# Side-chain preferences of a helical minibinder against a bacterial tautomerase

A glutamate on one helix of the target, a tautomerase from Pseudomonadota, is the most distinctive residue of this binding site: the starting design surrounds it with nonpolar side chains, a hydrogen bond donor and a positive charge. That design is a 64-residue minibinder of two helices joined by a loop. All structures here are computed, and every judgement of binding is a prediction drawn from the modelled interface, with nothing measured.

Target sequence: MPITLTIPDGLLSPTAQAEAFAALTEAVLEVSGLNGNAFMTSNVVGSINVLPREHVLVAGKPAQAAFVELKLPEIALATPEAKRTFIEKATDVVERAAGGRLQRDHIWSNIVYAPDGAWGIAGRSYDNGDLISAITGSAA

Starting binder sequence: SELEREHREAEKRLLKAERAFMRYLKRTTDRNSKEYRDLSAAFQTAWIDFAKAYMAVLIERARQ

A model of the two together, with the target as the first chain:
Amino acid sequence: MPITLTIPDGLLSPTAQAEAFAALTEAVLEVSGLNGNAFMTSNVVGSINVLPREHVLVAGKPAQAAFVELKLPEIALATPEAKRTFIEKATDVVERAAGGRLQRDHIWSNIVYAPDGAWGIAGRSYDNGDLISAITGSAA
Amino acid sequence: SELEREHREAEKRLLKAERAFMRYLKRTTDRNSKEYRDLSAAFQTAWIDFAKAYMAVLIERARQ
């Protein structure tokens, strides 16, 4: 479940970046109902993308902004309530990490879903049944 | 079928547990309370039960 955090250089210190990403990881696991699931825990992955300030744009112009993207299989965070809760938490995490340097309305969060069978781990395609089997098998 | 009925009942229990946990998260940020642990565990149990019931339906359909 890749998380991407995209920010302009200088918005977050390296420590704030690491803490924000850890909090985003916790939010995915918490909202999914799969806290403590070994397969889910090892598969919440991602990157922090720190861009030149002039390459972070709002309305086509450089601006202080942050973007959070979460990629999920169809079976994860499947309800409107789960999606809303994650988006709210992700926004709160980034706003807090910025320490007042970033307006809340300059934080965008989105969830992108892979269709059935389009989830690859270690060169293997996982359909929804394969993912469910991996999750339930690691709950033992 | 019986498996499909059990799957639908497991889904209803999952949605209820999820909503209860999301209401807690909306009220507070306290992740160290007994209520947090109980609601989080109930949500996870319901998710796993739903997943097993759904897999049983998928296996049965593949045999037909």

The glutamate is target Glu30, and it meets binder Phe21, Leu25, Arg31 and Tyr36. All mutations are in the binder. Each variant is built from and compared with the template, the best design up to that point.

## 1. M22T, K26W and Y54L

On the binder's first helix, Met22 lies against target Val31, Glu81, Ala82 and Thr85, and Lys26 is near the like charge of target Arg84. On the second, Tyr54 contacts target Ile132. With all three mutated, the modelled interface deteriorates. The variant cannot be placed reliably; threonine may be too short to replace methionine, but its effect is not isolated.

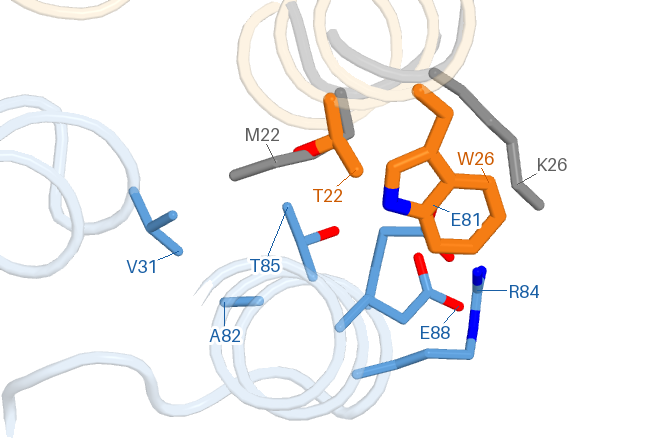
M22T and K26W overlaid on the template's pose near target Val31, Arg84 and Thr85, with old side chains gray, new ones orange and target residues blue. These views use one predicted model apiece and draw its polar contacts as dashes; a bond that most other predictions lack is treated as absent in the text.

## 2. E18G, F43E and I48M

Binder Glu18 hydrogen-bonds to target Thr79, Phe43 covers target Ser32 and Gly33, and Ile48 meets target Thr136 and Ala139. The modelled interface deteriorates sharply, leaving no dependable pose. Glycine removes a hydrogen-bonding side chain and may loosen the helix, although the other mutations could contribute.

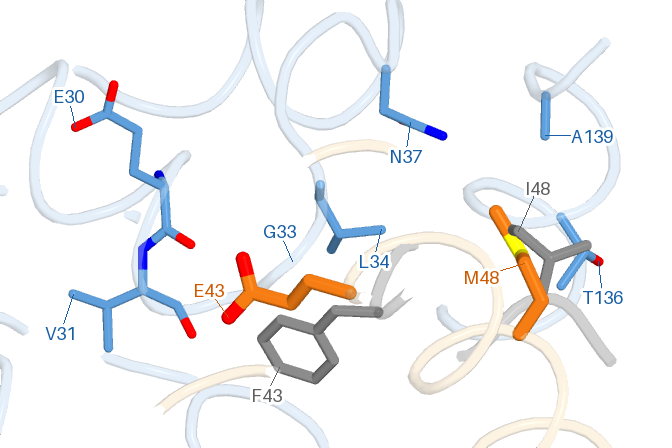
I48M and F43E with target Gly33, Leu34, Thr136 and Ala139.

## 3. I48P and A51L

On the binder's second helix, Ile48 rests on target Thr136 and Ala139, while Ala51 grazes target Ile132 and Thr136. A large deterioration of the modelled interface follows. The new contacts are uncertain, but proline cannot donate a backbone hydrogen bond and probably distorts the helix.

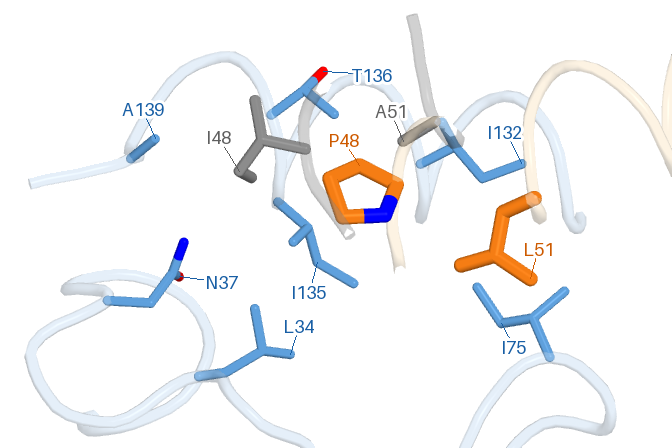
I48P and A51L beside target Ile132, Ile135, Thr136 and Ala139.

## 4. S40T, A51Y and Y54D

Binder Ser40 just reaches target Asn35, Ala51 lightly contacts target Ile132 and Thr136, and Tyr54 leans on that same isoleucine. The modelled interface deteriorates severely, and no trustworthy pose emerges. Tyrosine may crowd position 51, while aspartate would bring charge to a nonpolar contact.

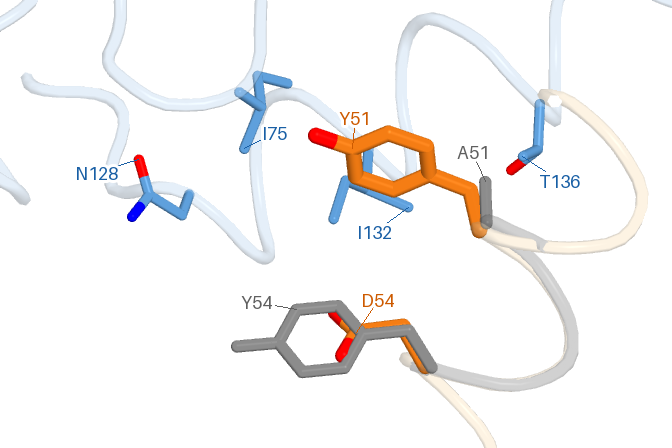
A51Y and Y54D overlaid on the template's pose near target Ile75, Asn128, Ile132 and Thr136.

## 5. L15A and E18A

Both binder residues face target Thr79, which Leu15 brushes and Glu18 engages through packing and a hydrogen bond. When they are shortened, the modelled interface deteriorates. With the pose unresolved, lost contact with Thr79 is a plausible but unconfirmed cause.

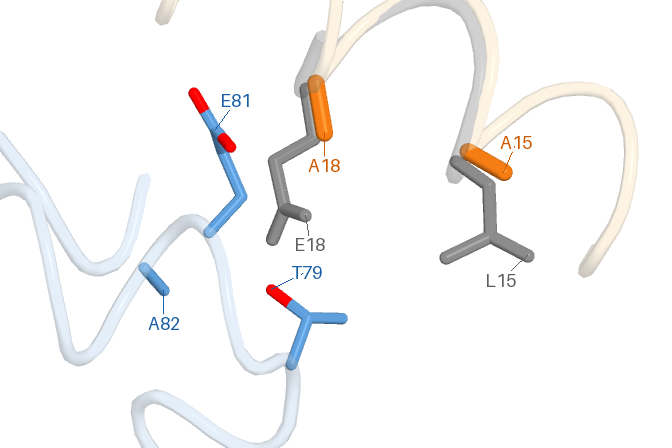
E18A and L15A overlaid on the template's pose beside target Thr79, Glu81 and Ala82.

## 6. M22F

Binder Met22 occupies the patch formed by target Val31, Glu81, Ala82 and Thr85. With phenylalanine there, the modelled interface improves greatly, and this variant becomes the template. The ring keeps the same neighbours, suggesting that a broad, rigid side chain fills the space better than flexible methionine.

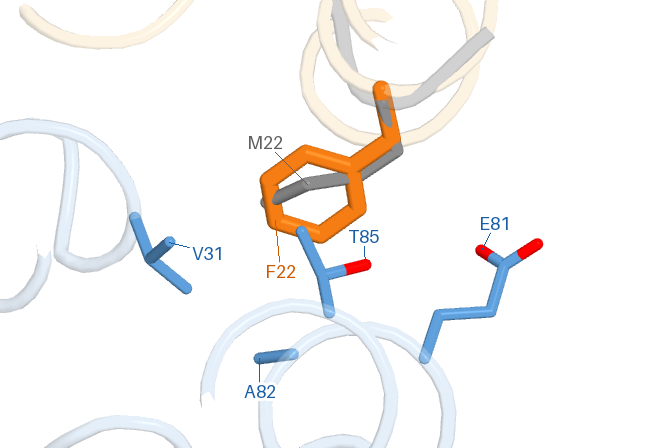
M22F among target Val31, Glu81, Ala82 and Thr85.

## 7. L15E, F22Y and A51L

Binder Phe22 fills the target's Val31 patch, whereas Leu15 only skims target Thr79, and Ala51 target Ile132 and Thr136. The modelled interface deteriorates under this combination. Tyr22 adds a hydrogen bond to the Val31 backbone, Leu51 contacts target Ile132, Ile135 and Thr136, and binder Lys52 reaches Thr136, but Glu15 has no stable partner. The contacts do not readily explain the result; charge at position 15 or bulk at 51 may be costly.

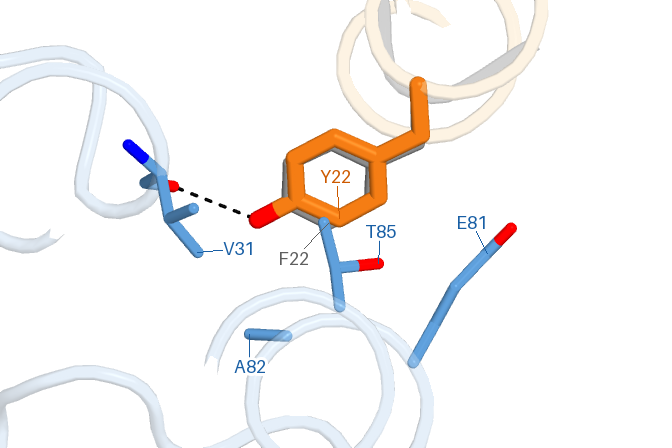
F22Y beside target Val31, Glu81, Ala82 and Thr85.

## 8. F21I and F22K

Binder Phe21 rests against target Glu30, and Phe22 against the neighbouring Val31 patch. Without these rings the modelled interface deteriorates steeply. No reliable pose is available, but lysine likely lacks the flat packing surface that suits position 22, and isoleucine may add its own penalty.

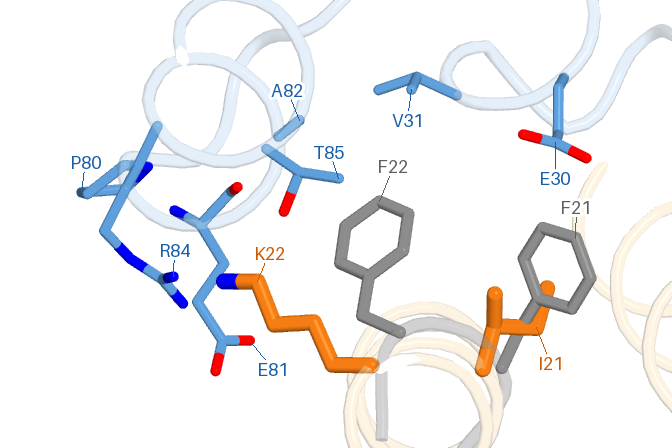
F22K and F21I overlaid on the template's pose near target Glu30, Val31, Glu81 and Thr85.

## 9. K26D

In the current template, binder Lys26 makes marginal contact with target Glu88. Reversing its charge causes the modelled interface to deteriorate. Asp26 holds no steady contact, although binder Ala51 settles against target Ile132. A carboxylate is probably a poorer neighbour for Glu88 than lysine is.

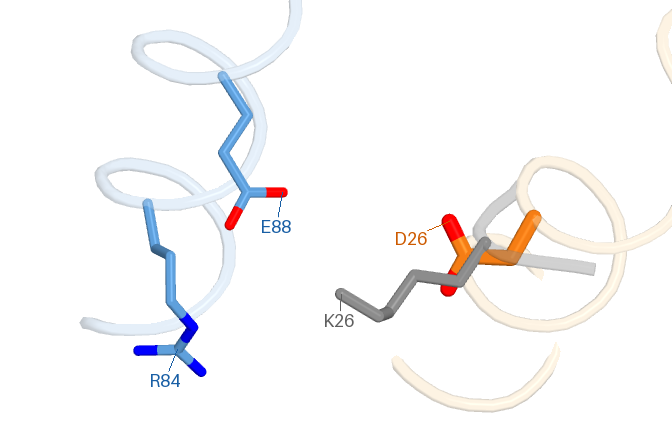
K26D with target Arg84 and Glu88.

## 10. R31A and I48V

Arg31, in the binder's loop, forms a salt bridge with target Glu30 while lying near target Lys89; binder Ile48 contacts target Thr136. Here the modelled interface deteriorates. Ala31 loses touch with the target, and Val48 only grazes Thr136 and Ala139. Either the missing salt bridge or the thinner packing could outweigh any relief of repulsion from Lys89.

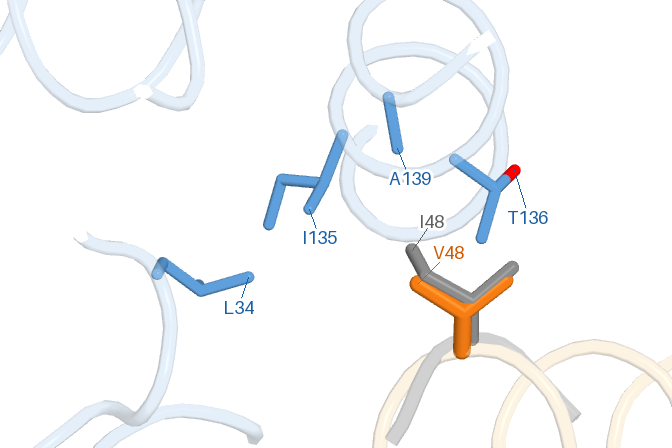
I48V near target Leu34, Ile135, Thr136 and Ala139.

## 11. F21Y and K26Q

Binder Phe21 flanks target Glu30, and Lys26 lies at the edge of target Glu88. The modelled interface deteriorates markedly. Tyr21 gains a hydrogen bond to the Glu30 backbone and binder Ala51 meets target Ile132, but binder Tyr36 stops packing against Glu30 and Gln26 has no lasting contact. The added hydroxyl may disturb the arrangement around Glu30, though the lost positive charge could also matter.

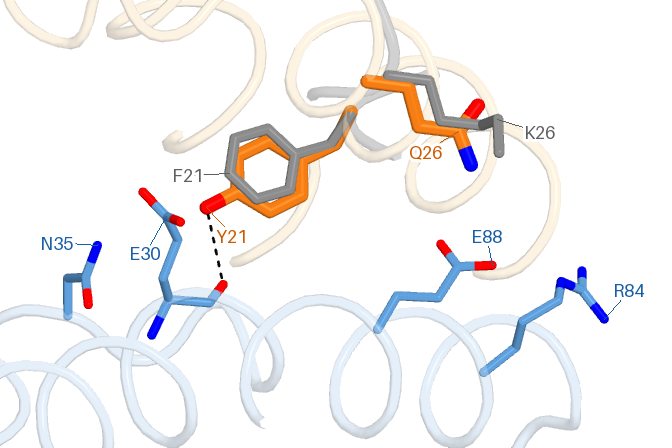
F21Y and K26Q with target Glu30, Asn35, Arg84 and Glu88.

## 12. F22Y and F50W

Binder Phe22 sits in the target's Val31 patch, while Phe50, on the second helix, has no consistent target contact. The modelled interface improves, and both mutations enter the template. Tyr22 keeps its packing and hydrogen-bonds to the Val31 backbone, and Trp50 reaches target Ile75. The larger indole plausibly bridges a gap, although neither mutation is tested alone.

Elsewhere, binder Gln44 bonds to the target Gly33 backbone, Ala51 meets target Ile132 and Leu58 meets target Asn128, while Met55 leaves target Gly129.

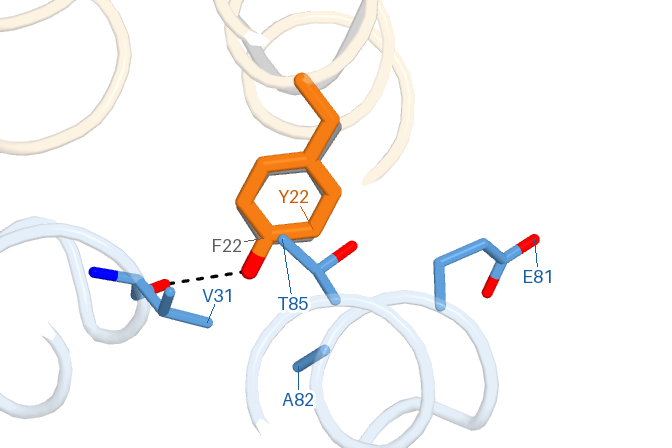
F22Y with target Val31, Glu81, Ala82 and Thr85.

## 13. F43Q, M55N and L58K

Along the binder's second helix, Phe43 covers target Ser32 and Gly33, Met55 touches target Ile132 and Ser133, and Leu58 touches target Asn128. With polar replacements the modelled interface improves, and all three are carried forward. Gln43 hydrogen-bonds to the Gly33 backbone and Asn55 to Asn128, while Lys58 forms a salt bridge with target Glu74 and lies against target Asp116. Together they seem to match these polar surfaces better than nonpolar side chains do.

Binder Lys26 also pairs with target Glu88, Trp47 bonds to the target Ile75 backbone and Leu14 meets target Thr79, whereas Gln44 gives up its hydrogen bonds to the target backbone.

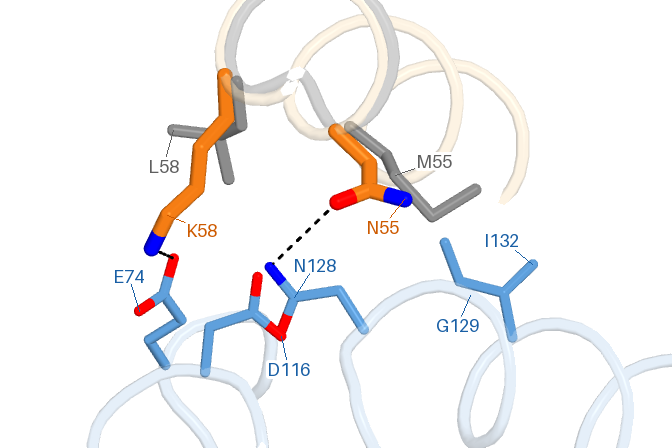
M55N and L58K near target Glu74, Asp116 and Asn128, with the earlier binder overlaid on the variant's pose.

## 14. Y22R, Q44Y and W50F

Binder Tyr22 packs and hydrogen-bonds in the target's Val31 patch, Gln44 contacts target Leu34, and Trp50 spans target Ile75 and Ala78. The result is a deterioration of the modelled interface. Arg22 forms salt bridges with target Glu81 and Glu88 but leaves Val31 and approaches target Arg84. Tyr44 stays on Leu34, and Phe50 retains only Ala78. The new charge pairs apparently fail to offset lost aromatic packing and possible repulsion.

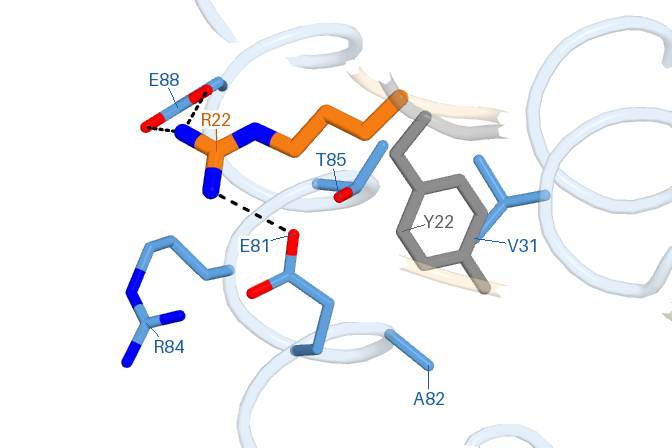
Y22R among target Val31, Glu81, Arg84, Thr85 and Glu88.

## 15. Y22F, N32T and Q43H

Binder Tyr22 and Gln43 hydrogen-bond to the target backbone at Val31 and Gly33, respectively; Asn32, in the binder's loop, has no regular target partner. The modelled interface is essentially unchanged, and the template stays. Both bonds disappear, but Phe22 preserves the packing and His43 rests on Gly33, while Thr32 remains unengaged. This suggests that the ring at position 22 matters more than its hydroxyl.

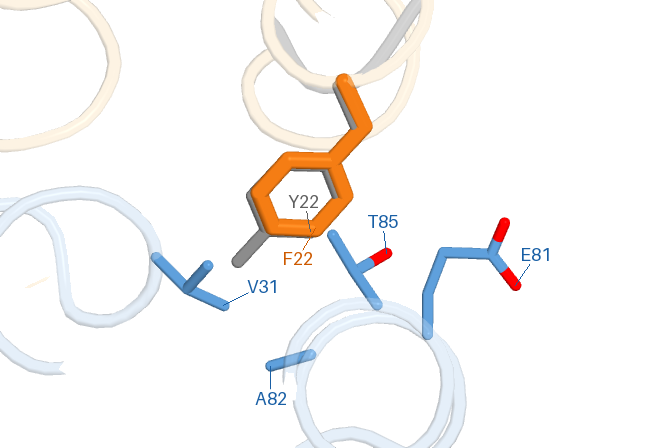
Y22F beside target Val31, Glu81, Ala82 and Thr85.

## 16. I48L

Binder Ile48 lies against target Thr136. With its isomer in place, the modelled interface holds about level, and the mutation is not kept. Leu48 only brushes target Ile135 and Thr136, so close packing here seems dispensable when the side chain is similar in size and suits a helix.

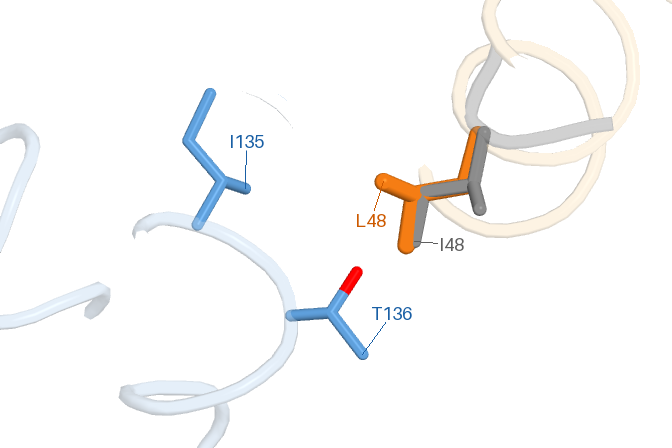
I48L next to target Ile135 and Thr136.

## What the target asks of a binder

Variant 13 ranks best overall. It differs from the start by M22Y, F43Q, F50W, M55N and L58K, and its interface is confidently predicted and greatly improved in the model.

Final binder sequence: SELEREHREAEKRLLKAERAFYRYLKRTTDRNSKEYRDLSAAQQTAWIDWAKAYNAVKIERARQ

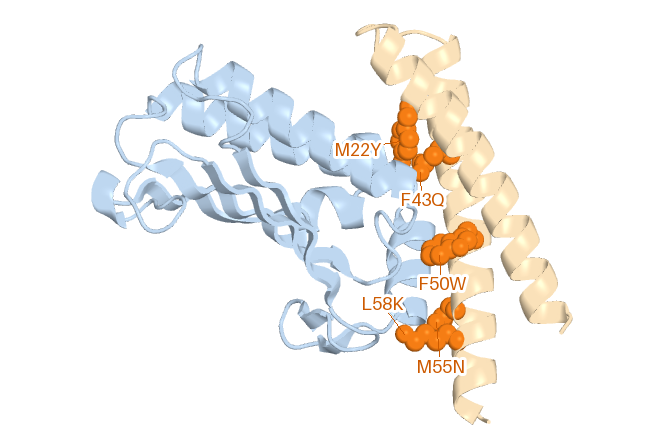
The whole final complex, with the target pale blue, the binder pale orange and side chains that differ from the start as orange spheres.

The predictions most clearly favor an aromatic ring, phenylalanine or tyrosine, at binder position 22, against target Val31, Glu81, Ala82 and Thr85. They also favor keeping binder Phe21, Leu25, Arg31 and Tyr36 around target Glu30, Leu15 and Glu18 at target Thr79, and lysine at 26 near target Glu88.

On the second helix, the preferred arrangement places binder Trp47, Trp50 and Tyr54 around target Ile75, with isoleucine or leucine at 48 and alanine at 51. Polar side chains at 43 and 55 face target Gly33 and Asn128, and lysine at 58 pairs with target Glu74. Most of these preferences rest on combined mutations or modelled contacts alone.

The predictions disfavor aspartate at 26 and, less certainly, short or charged residues at 22, replacement of Phe21, proline within the helix and bulk at 51. An added hydrogen bond or salt bridge does not ensure better predicted binding, particularly when existing packing is lost.